A helical minibinder on the sheet of a DUF4252 protein

The surface that this binder covers, on a DUF4252 domain-containing protein from Phaeodactylibacter sp., is made mostly of β-strands. Exposed leucine, phenylalanine and methionine side chains lie among charged and polar ones, and the 63-residue minibinder lays two helices across them.

Target sequence: MRKLFLFLALALLAGGLHAQDSDKYFKKLPQEGFDLYFLSPTAFKSKPGKVRLEADYTFQYYKRTPASVDMKFSLFSKTALRSLDSLAFFAGSRRLDAAASPEIMFLQKEKGKWHSRFSTPLPYTTLQQILEAGPELKILVYSDGKAISFPAGKDWREAAAVLKEILAVEIRMGE

Starting binder: MLSEEDKKILKILNKIRQIIAKALDKVPYALKKKKNSKFFEKLFVFLYKLSNSVKDLIKEVEQ

Computed backbone of the complex, before any changes:
């Protein structure tokens, strides 16, 4: 009796936590012929500086093959960022990957700051690496030859911990 | 080789793509709130597919 109750309590806690965490961090959207995965926006603050970055990720998953990941990210800055040289991902001091010349989607002024939004494709394996980096993740945005550094904050640390586990279960690469 | 008509069409398509991108930027935050989430899921899929279609049209014009 006592062991069964403890088992049921643990199962209820695990089930409730998992369901709540998954809805907050991603959506799986069934489509004709594939599933569309959308990873919710997460926020980063530059160090040093006062630039905010928010990033989201979208990919299709079909027959154990995730498609190229569509990374979109917003920058909120005092000066307009009309183009970027590149985007790079680090786990601590180790470079994971980079994307050249992210494509600008729009640029507009919002509440006294510029909001620029960019898009770049990434390999799914790059998304895996940035999730595995977790709290060690740092994003570098290169603009006009200068780097803007965005270390992982609480928002990313919480999201990465959950997404890493969920995607490892749900996304099975072809073997 | 781009004609003057092609350049005008690209300008229109890029403006449409911008409008879609601005709308698509806001929908994920509505999804997090979970209120009316089925509507916002449909809206997200619609805008995402529309954005990709406009991108494909831009590529066709640029060929």
């Amino acid at each position: 009796m006592r062991k069964l109750f403890l088992f049921l309590a643990l199962a209820l806690l695990a089930g409730g936590l998992h369901a709540q965490d998954s809805d907050k961090y991603f959506k799986k959207l069934p489509q004709e012929g594939f599933d569309l995965y959308f990873l919710s926006p997460t926020a980063f603050k530059s160090k040093p500086g006062k630039v905010r970055l928010e990033a989201d990720y979208t990919f299709q998953y079909y027959k154990r093959t995730p498609a190229s990941v569509d990374m979109k990210f917003s920058l909120f800055s005092k000066t307009a960022l009309r183009s970027l040289d590149s985007l790079a991902f680090f786990a601590g001091s180790r470079r994971l990957d980079a994307a050249a010349s992210p494509e600008i989607m729009f640029l507009q002024k919002e509440k006294g700051k510029w909001h620029s939004r960019f898009s770049t494709p990434l390999p799914y394996t790059t998304l895996q690496q940035i999730l595995e980096a977790g709290p060690e993740l740092k994003i570098l945005v290169y603009s006009d030859g200068k780097a803007i550094s965005f270390p992982a904050g609480k928002d990313w640390r919480e999201a990465a911990a959950v997404l890493k586990e969920i995607l490892a279960v749900e996304i099975r690469m072809g073997e | 080789m781009l004609s003057e008509e092609d350049k005008k069409i690209l300008k229109i398509l890029n403006k449409i793509r911008q409008i879609i991108a601005k709308a698509l930027d806001k929908v994920p935050y509505a999804l997090k709130k979970k209120k009316n989430s089925k509507f916002f899921e449909k809206l997200f899929v619609f805008l995402y597919k529309l954005s990709n279609s406009v991108k494909d049209l831009i590529k066709e014009v640029e060929q």

All structures and effects come from computing and comparing interfaces, not from measurement. Each variant is made from the template, the best design so far, and compared with it. Mutations are always in the binder, and target residues are marked as such.

The first variant is K22I/Y48N. K22, in the first helix, lies against target F106 and hydrogen bonds to target Q108, while Y48, in the second, rests on target L36 and T58. Predicted binding is reduced. I22 keeps the packing but cannot form the hydrogen bond, and the short N48 hardly reaches its neighbours. Either change could be responsible.

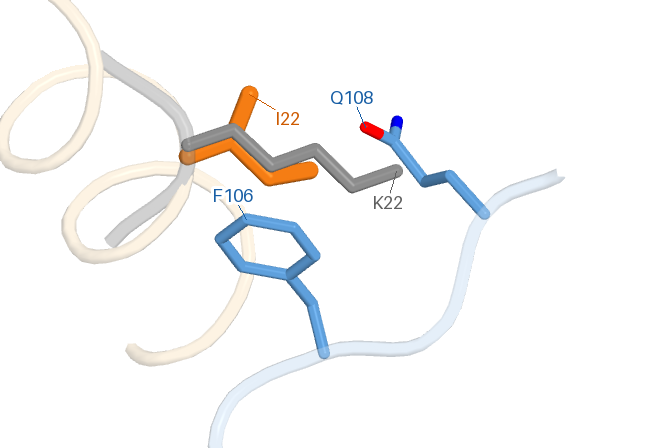
K22I beside target F106 and Q108, with the old side chain gray, the new one orange and target residues blue. Each close-up shows one of several predicted models, with close polar atoms joined by dashes; a bond that most other predictions lack is treated as absent in the text.

K34E/F44N pairs a loop lysine that has no stable partner with a phenylalanine seated on target L29 and F38. The result is a large predicted loss. E34 also finds no partner, N44 retains only target F38, and binder P28 and L31 slip off that ring. Placing a small amide in a hydrophobic cluster is the likelier cause.

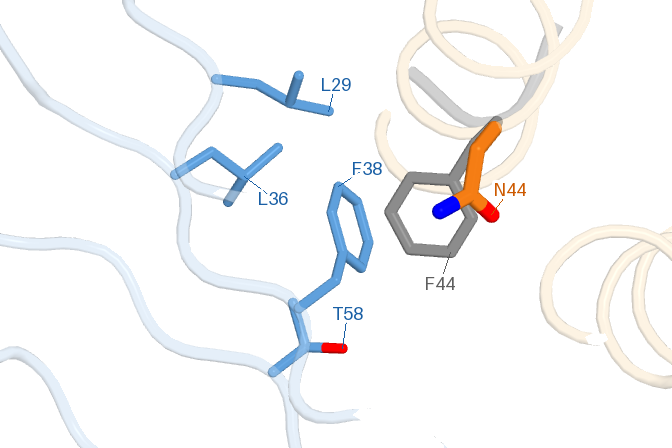
F44N with target L29, L36, F38 and T58.

In K22A/K32E, one lysine starts on target F106 and Q108, and the other just brushes target K24, S40 and P41. Predicted affinity falls sharply. A22 reaches only target F106, E32 stays peripheral, and the salt bridge from binder E41 to target K27 disappears. Both the shorter side chain and the shift toward negative charge may contribute.

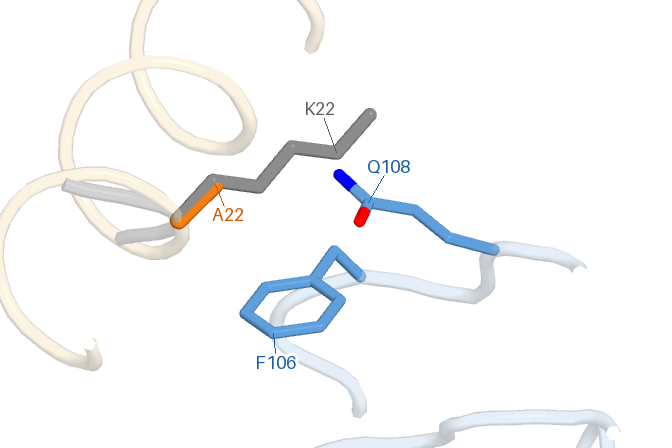
K22A beside target F106 and Q108.

R17Q/K22Q changes K22 together with an arginine that forms a salt bridge with target E103 and leans on target M105. The pair is predicted to be harmful. Q22 still touches target F106 and hydrogen bonds to target Q108, whereas Q17 holds on to nothing, which points to the missing arginine.

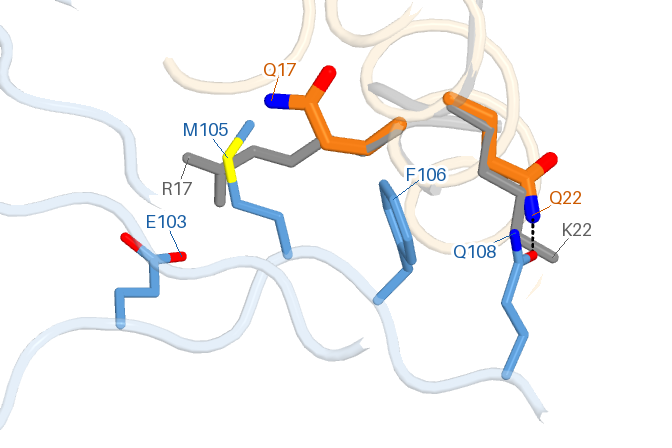
R17Q and K22Q with target E103, M105, F106 and Q108.

A21V/K22W/Y29W/K49F adds hydrophobic bulk. In the template, A21 sits against target M105 and F106, K22 meets target F106 and Q108, Y29 touches target P41 and hydrogen bonds to target E54, and K49 hydrogen bonds to target Q31. Predicted binding is reduced. V21 and W29 keep their partners, and F49 exchanges the hydrogen bond for packing against target F34, L36 and Q60. W22 makes little contact and may be the weak point, although its effect is not isolated.

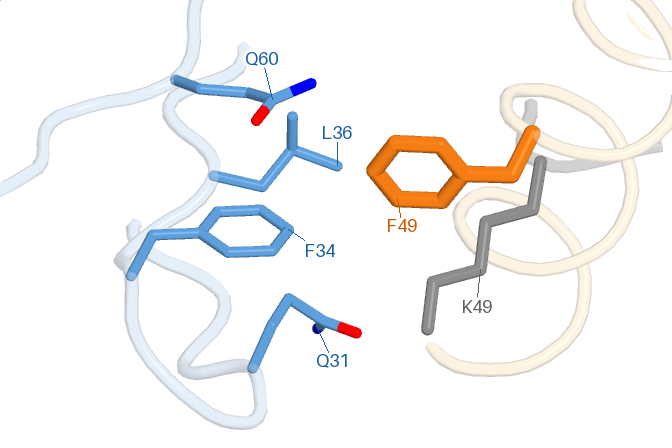
K49F among target Q31, F34, L36 and Q60.

P28W/F44Y enlarges two residues that share target F38, with P28 also touching target P41 and F44 target L29. A large predicted loss follows. W28 adds a contact with target S40, but Y44 leaves target L29 and binder L31 leaves target F38. The cluster may have too little room for the indole or the added hydroxyl.

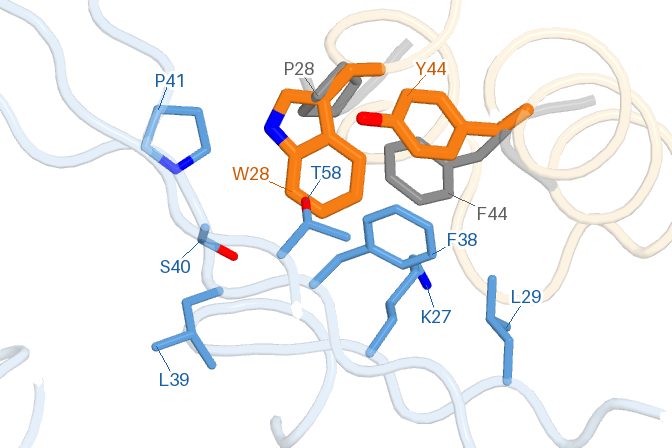
P28W and F44Y with target L29, F38, S40, P41 and nearby residues.

K22Y/E41K/F44L/Y48K involves both helices. It replaces K22 at target F106 and Q108, E41 at target K27 and L29, and the two rings that cover target L29, F38, L36 and T58. Predicted affinity falls steeply. The variant cannot be placed reliably on the target, so its contacts are unknown. Reversing a salt-bridge charge while removing two aromatic rings is a plausible cause.

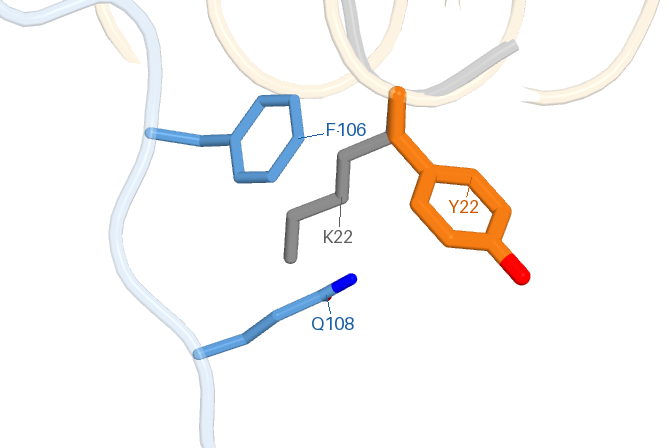
K22Y laid onto the template's pose, beside target F106 and Q108.

In R17M/Q18A/K22V/F44H, the three first-helix residues start along target E103, M105, F106 and Q108, and F44 on target L29 and F38. The set is predicted to be harmful. M17 and A18 only graze the surface, V22 keeps just target F106, and H44 just target F38. With polar bonds and packing lost together, the cost may be spread over several positions.

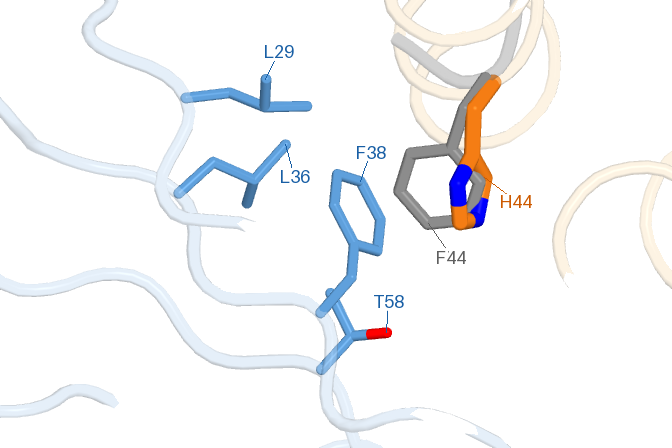
F44H with target L29, L36, F38 and T58.

R17H/E41Y replaces the salt-bridge partners of target E103 and K27, respectively. Predicted binding is greatly reduced. H17 has no lasting contact, and Y41 retains only the packing against target L29. No other binder residue loses a contact, which suggests that one or both charge pairs matter.

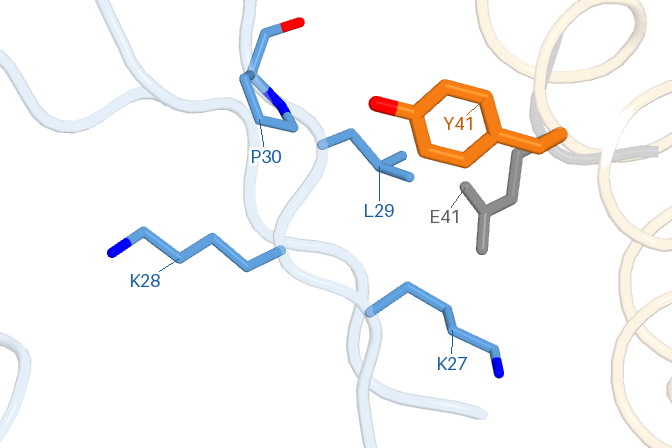
E41Y beside target K27, K28, L29 and P30.

K22E/L31F/K32M/Y48N changes K22 at target F106 and Q108, L31 at target F38, the peripheral K32, and Y48 at target L36 and T58. The predicted loss is large. F31 adds target K27, and M32 spreads over target F26, K27, F38 and S40, but E22 gives up target Q108 and N48 is nearly detached. New packing in one place apparently fails to repay losses elsewhere.

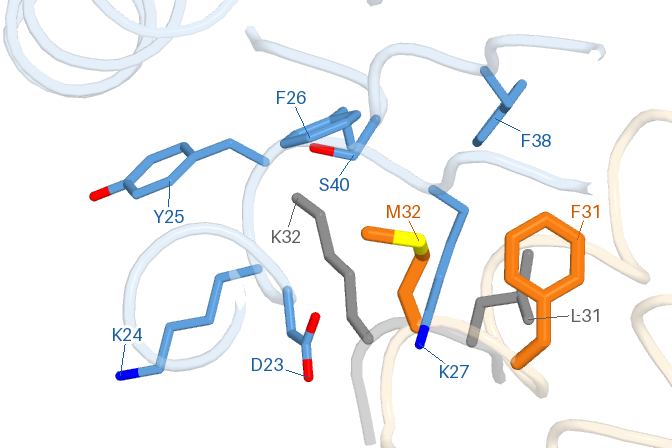
L31F and K32M with target F26, K27, F38, S40 and nearby residues.

D25Y/K35P replaces a loop lysine without a stable partner and a well-connected aspartate. D25 hydrogen bonds to target S74, touches target F106 and forms a salt bridge with target R117. Predicted binding is improved, and this variant becomes the template. Y25 lies against target F106, H115 and R117 and hydrogen bonds to target E54. The backbone of P35 hydrogen bonds to target K27, although binder L31 leaves target F38. The ring's broad packing may outweigh the lost charge pair, and proline may steady the loop, but the two effects cannot be separated.

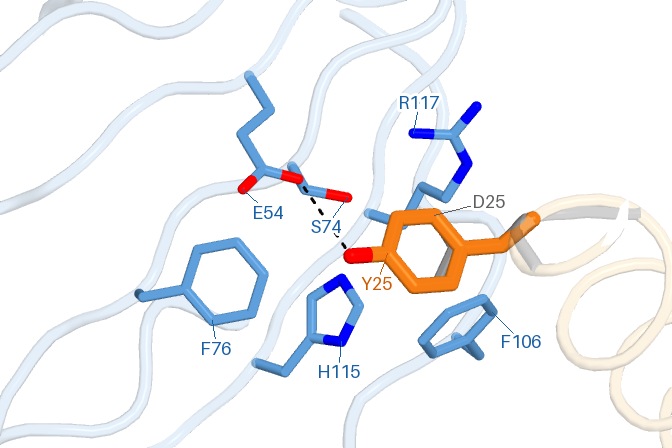
D25Y among target E54, S74, F76, F106, H115 and R117.

L31T/E41V alters a leucine that now only skims target K27, along with the glutamate that pairs with that lysine. Predicted affinity falls sharply. T31 touches target K27 and V41 stays on target L29, but the salt bridge is gone, as is another between binder K55 and target E103. As with E41Y, packing seems a poor substitute for the carboxylate.

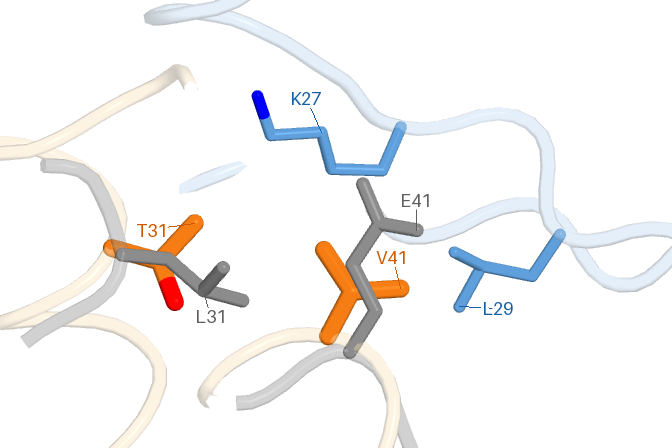
L31T and E41V beside target K27 and L29.

In P28A/Y29K/K49F/N52L, P28 starts on target F38 and P41, Y29 on target P41 and E54, and K49 on target Q31, while N52 has no regular partner. The result is a predicted gain, and all four mutations enter the template. A28 keeps target F38, K29 forms a salt bridge with target E54 despite the like charge of target R52 nearby, F49 covers target F34, L36 and Q60, and L52 grazes target Q60. Elsewhere, binder K32 pairs with target D155, P35 meets target D23 and L31 returns to target F38, while A21 leaves target M105. The new charge pairs and aromatic packing may both help. F49 makes the same contacts in the earlier, harmful A21V/K22W/Y29W/K49F, so they do not guarantee a gain.

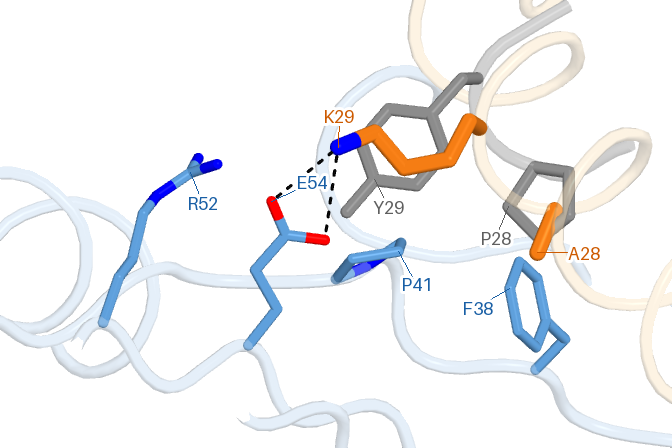
P28A and Y29K with target F38, P41, R52 and E54.

K22Q/Q63S changes the lysine on target F106 and Q108 and the binder's terminal residue, which has no stable contact. Predicted binding is essentially unchanged, and the template stays. Q22 preserves the packing against target F106 and the hydrogen bond to target Q108, while S63 remains free. The charge at position 22 therefore seems dispensable, which supports attributing the earlier R17Q/K22Q loss to R17Q, though the template differs.

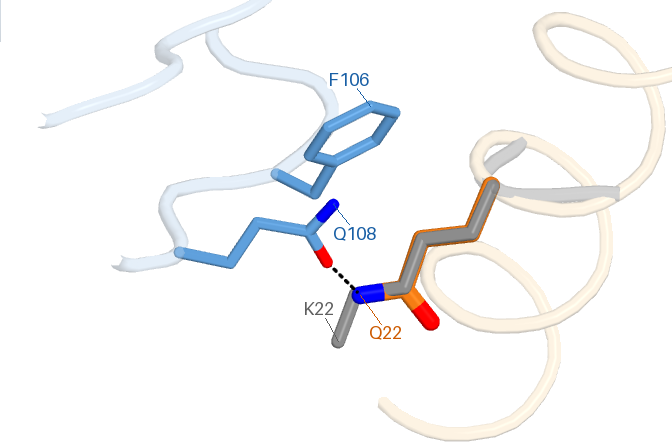
K22Q beside target F106 and Q108.

S3T/F46I/L50A/D56A changes a residue near the N-terminus and three in the second helix, none in sustained contact with the target. The set is predicted to be harmless but brings no gain and is not kept. The new side chains also stay out of the interface, which probably explains the tolerance. Binder A21 regains target M105 without evident benefit.

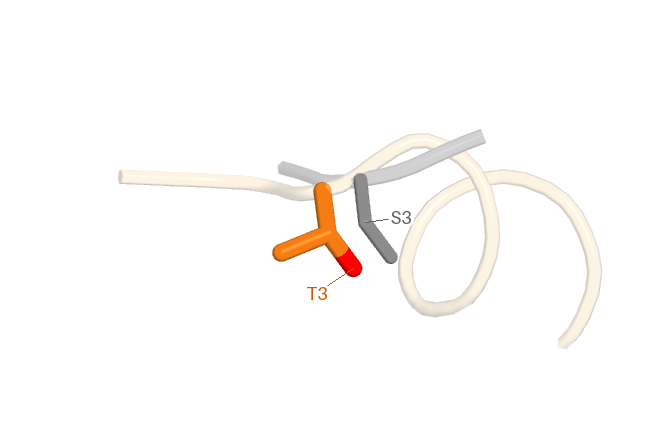
S3T, with no target residue close enough to be drawn.

In R17K/Y25L/K32G/K55F, R17 and K55 both start paired with target E103. Y25 contacts target E54, F106, H115 and R117, and K32 engages target S40, P41 and D155. Predicted binding is greatly reduced. No dependable pose emerges, so contacts cannot explain the result. Removing the tyrosine ring and several charge pairs could be enough, and glycine may also weaken the helix.

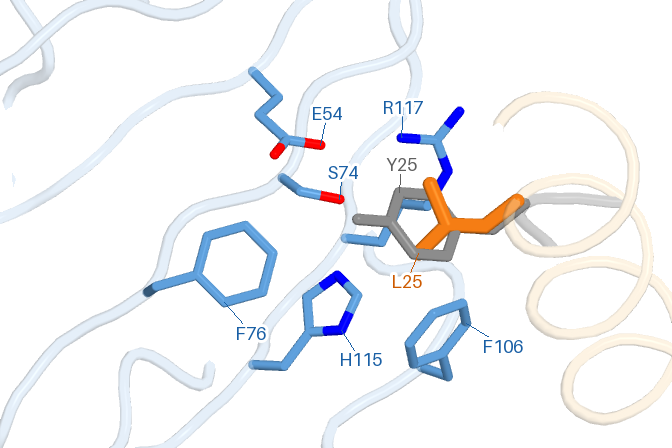
Y25L laid onto the template's pose, among target E54, S74, F76, F106, H115 and R117.

The best design overall carries D25Y/P28A/Y29K/K35P/K49F/N52L. Its interface is modelled with confidence, and its predicted binding is greatly improved over the start.

Final binder: MLSEEDKKILKILNKIRQIIAKALYKVAKALKKKPNSKFFEKLFVFLYFLSLSVKDLIKEVEQ

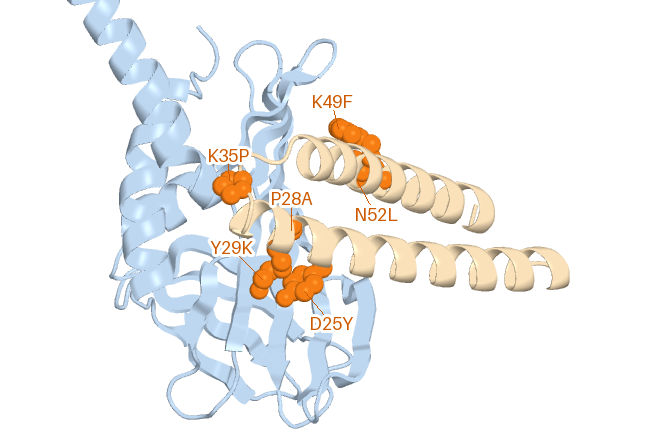
The whole final complex, with the target pale blue, the binder pale orange and side chains that differ from the start as orange spheres.

The predictions favor a binder that covers the sheet's exposed hydrophobic residues with aromatic rings. F44 belongs on target L29 and F38, Y48 on target L36 and T58 with a hydrogen bond to target D70, and F49 on target F34, L36 and Q60. In the first helix, Y25 lies against target F106, H115 and R117 and hydrogen bonds to target E54. Small or aliphatic residues at binder positions 21, 28, 31 and 45 fill in around the rings, and proline suits loop position 35. Position 22 accepts lysine or glutamine, both able to touch target F106 and hydrogen bond to target Q108.

Around this packing, the predictions favor complementary charges: binder R17 and K55 for target E103, K29 for target E54, K32 for target D155, and E41 for target K27. Because every variant combines mutations, these individual preferences remain inferences. The changes to avoid are those that recur in predicted losses: replacing R17 or E41, exchanging F44 or Y48 for smaller or more polar residues, and giving up the hydrogen bond at position 22.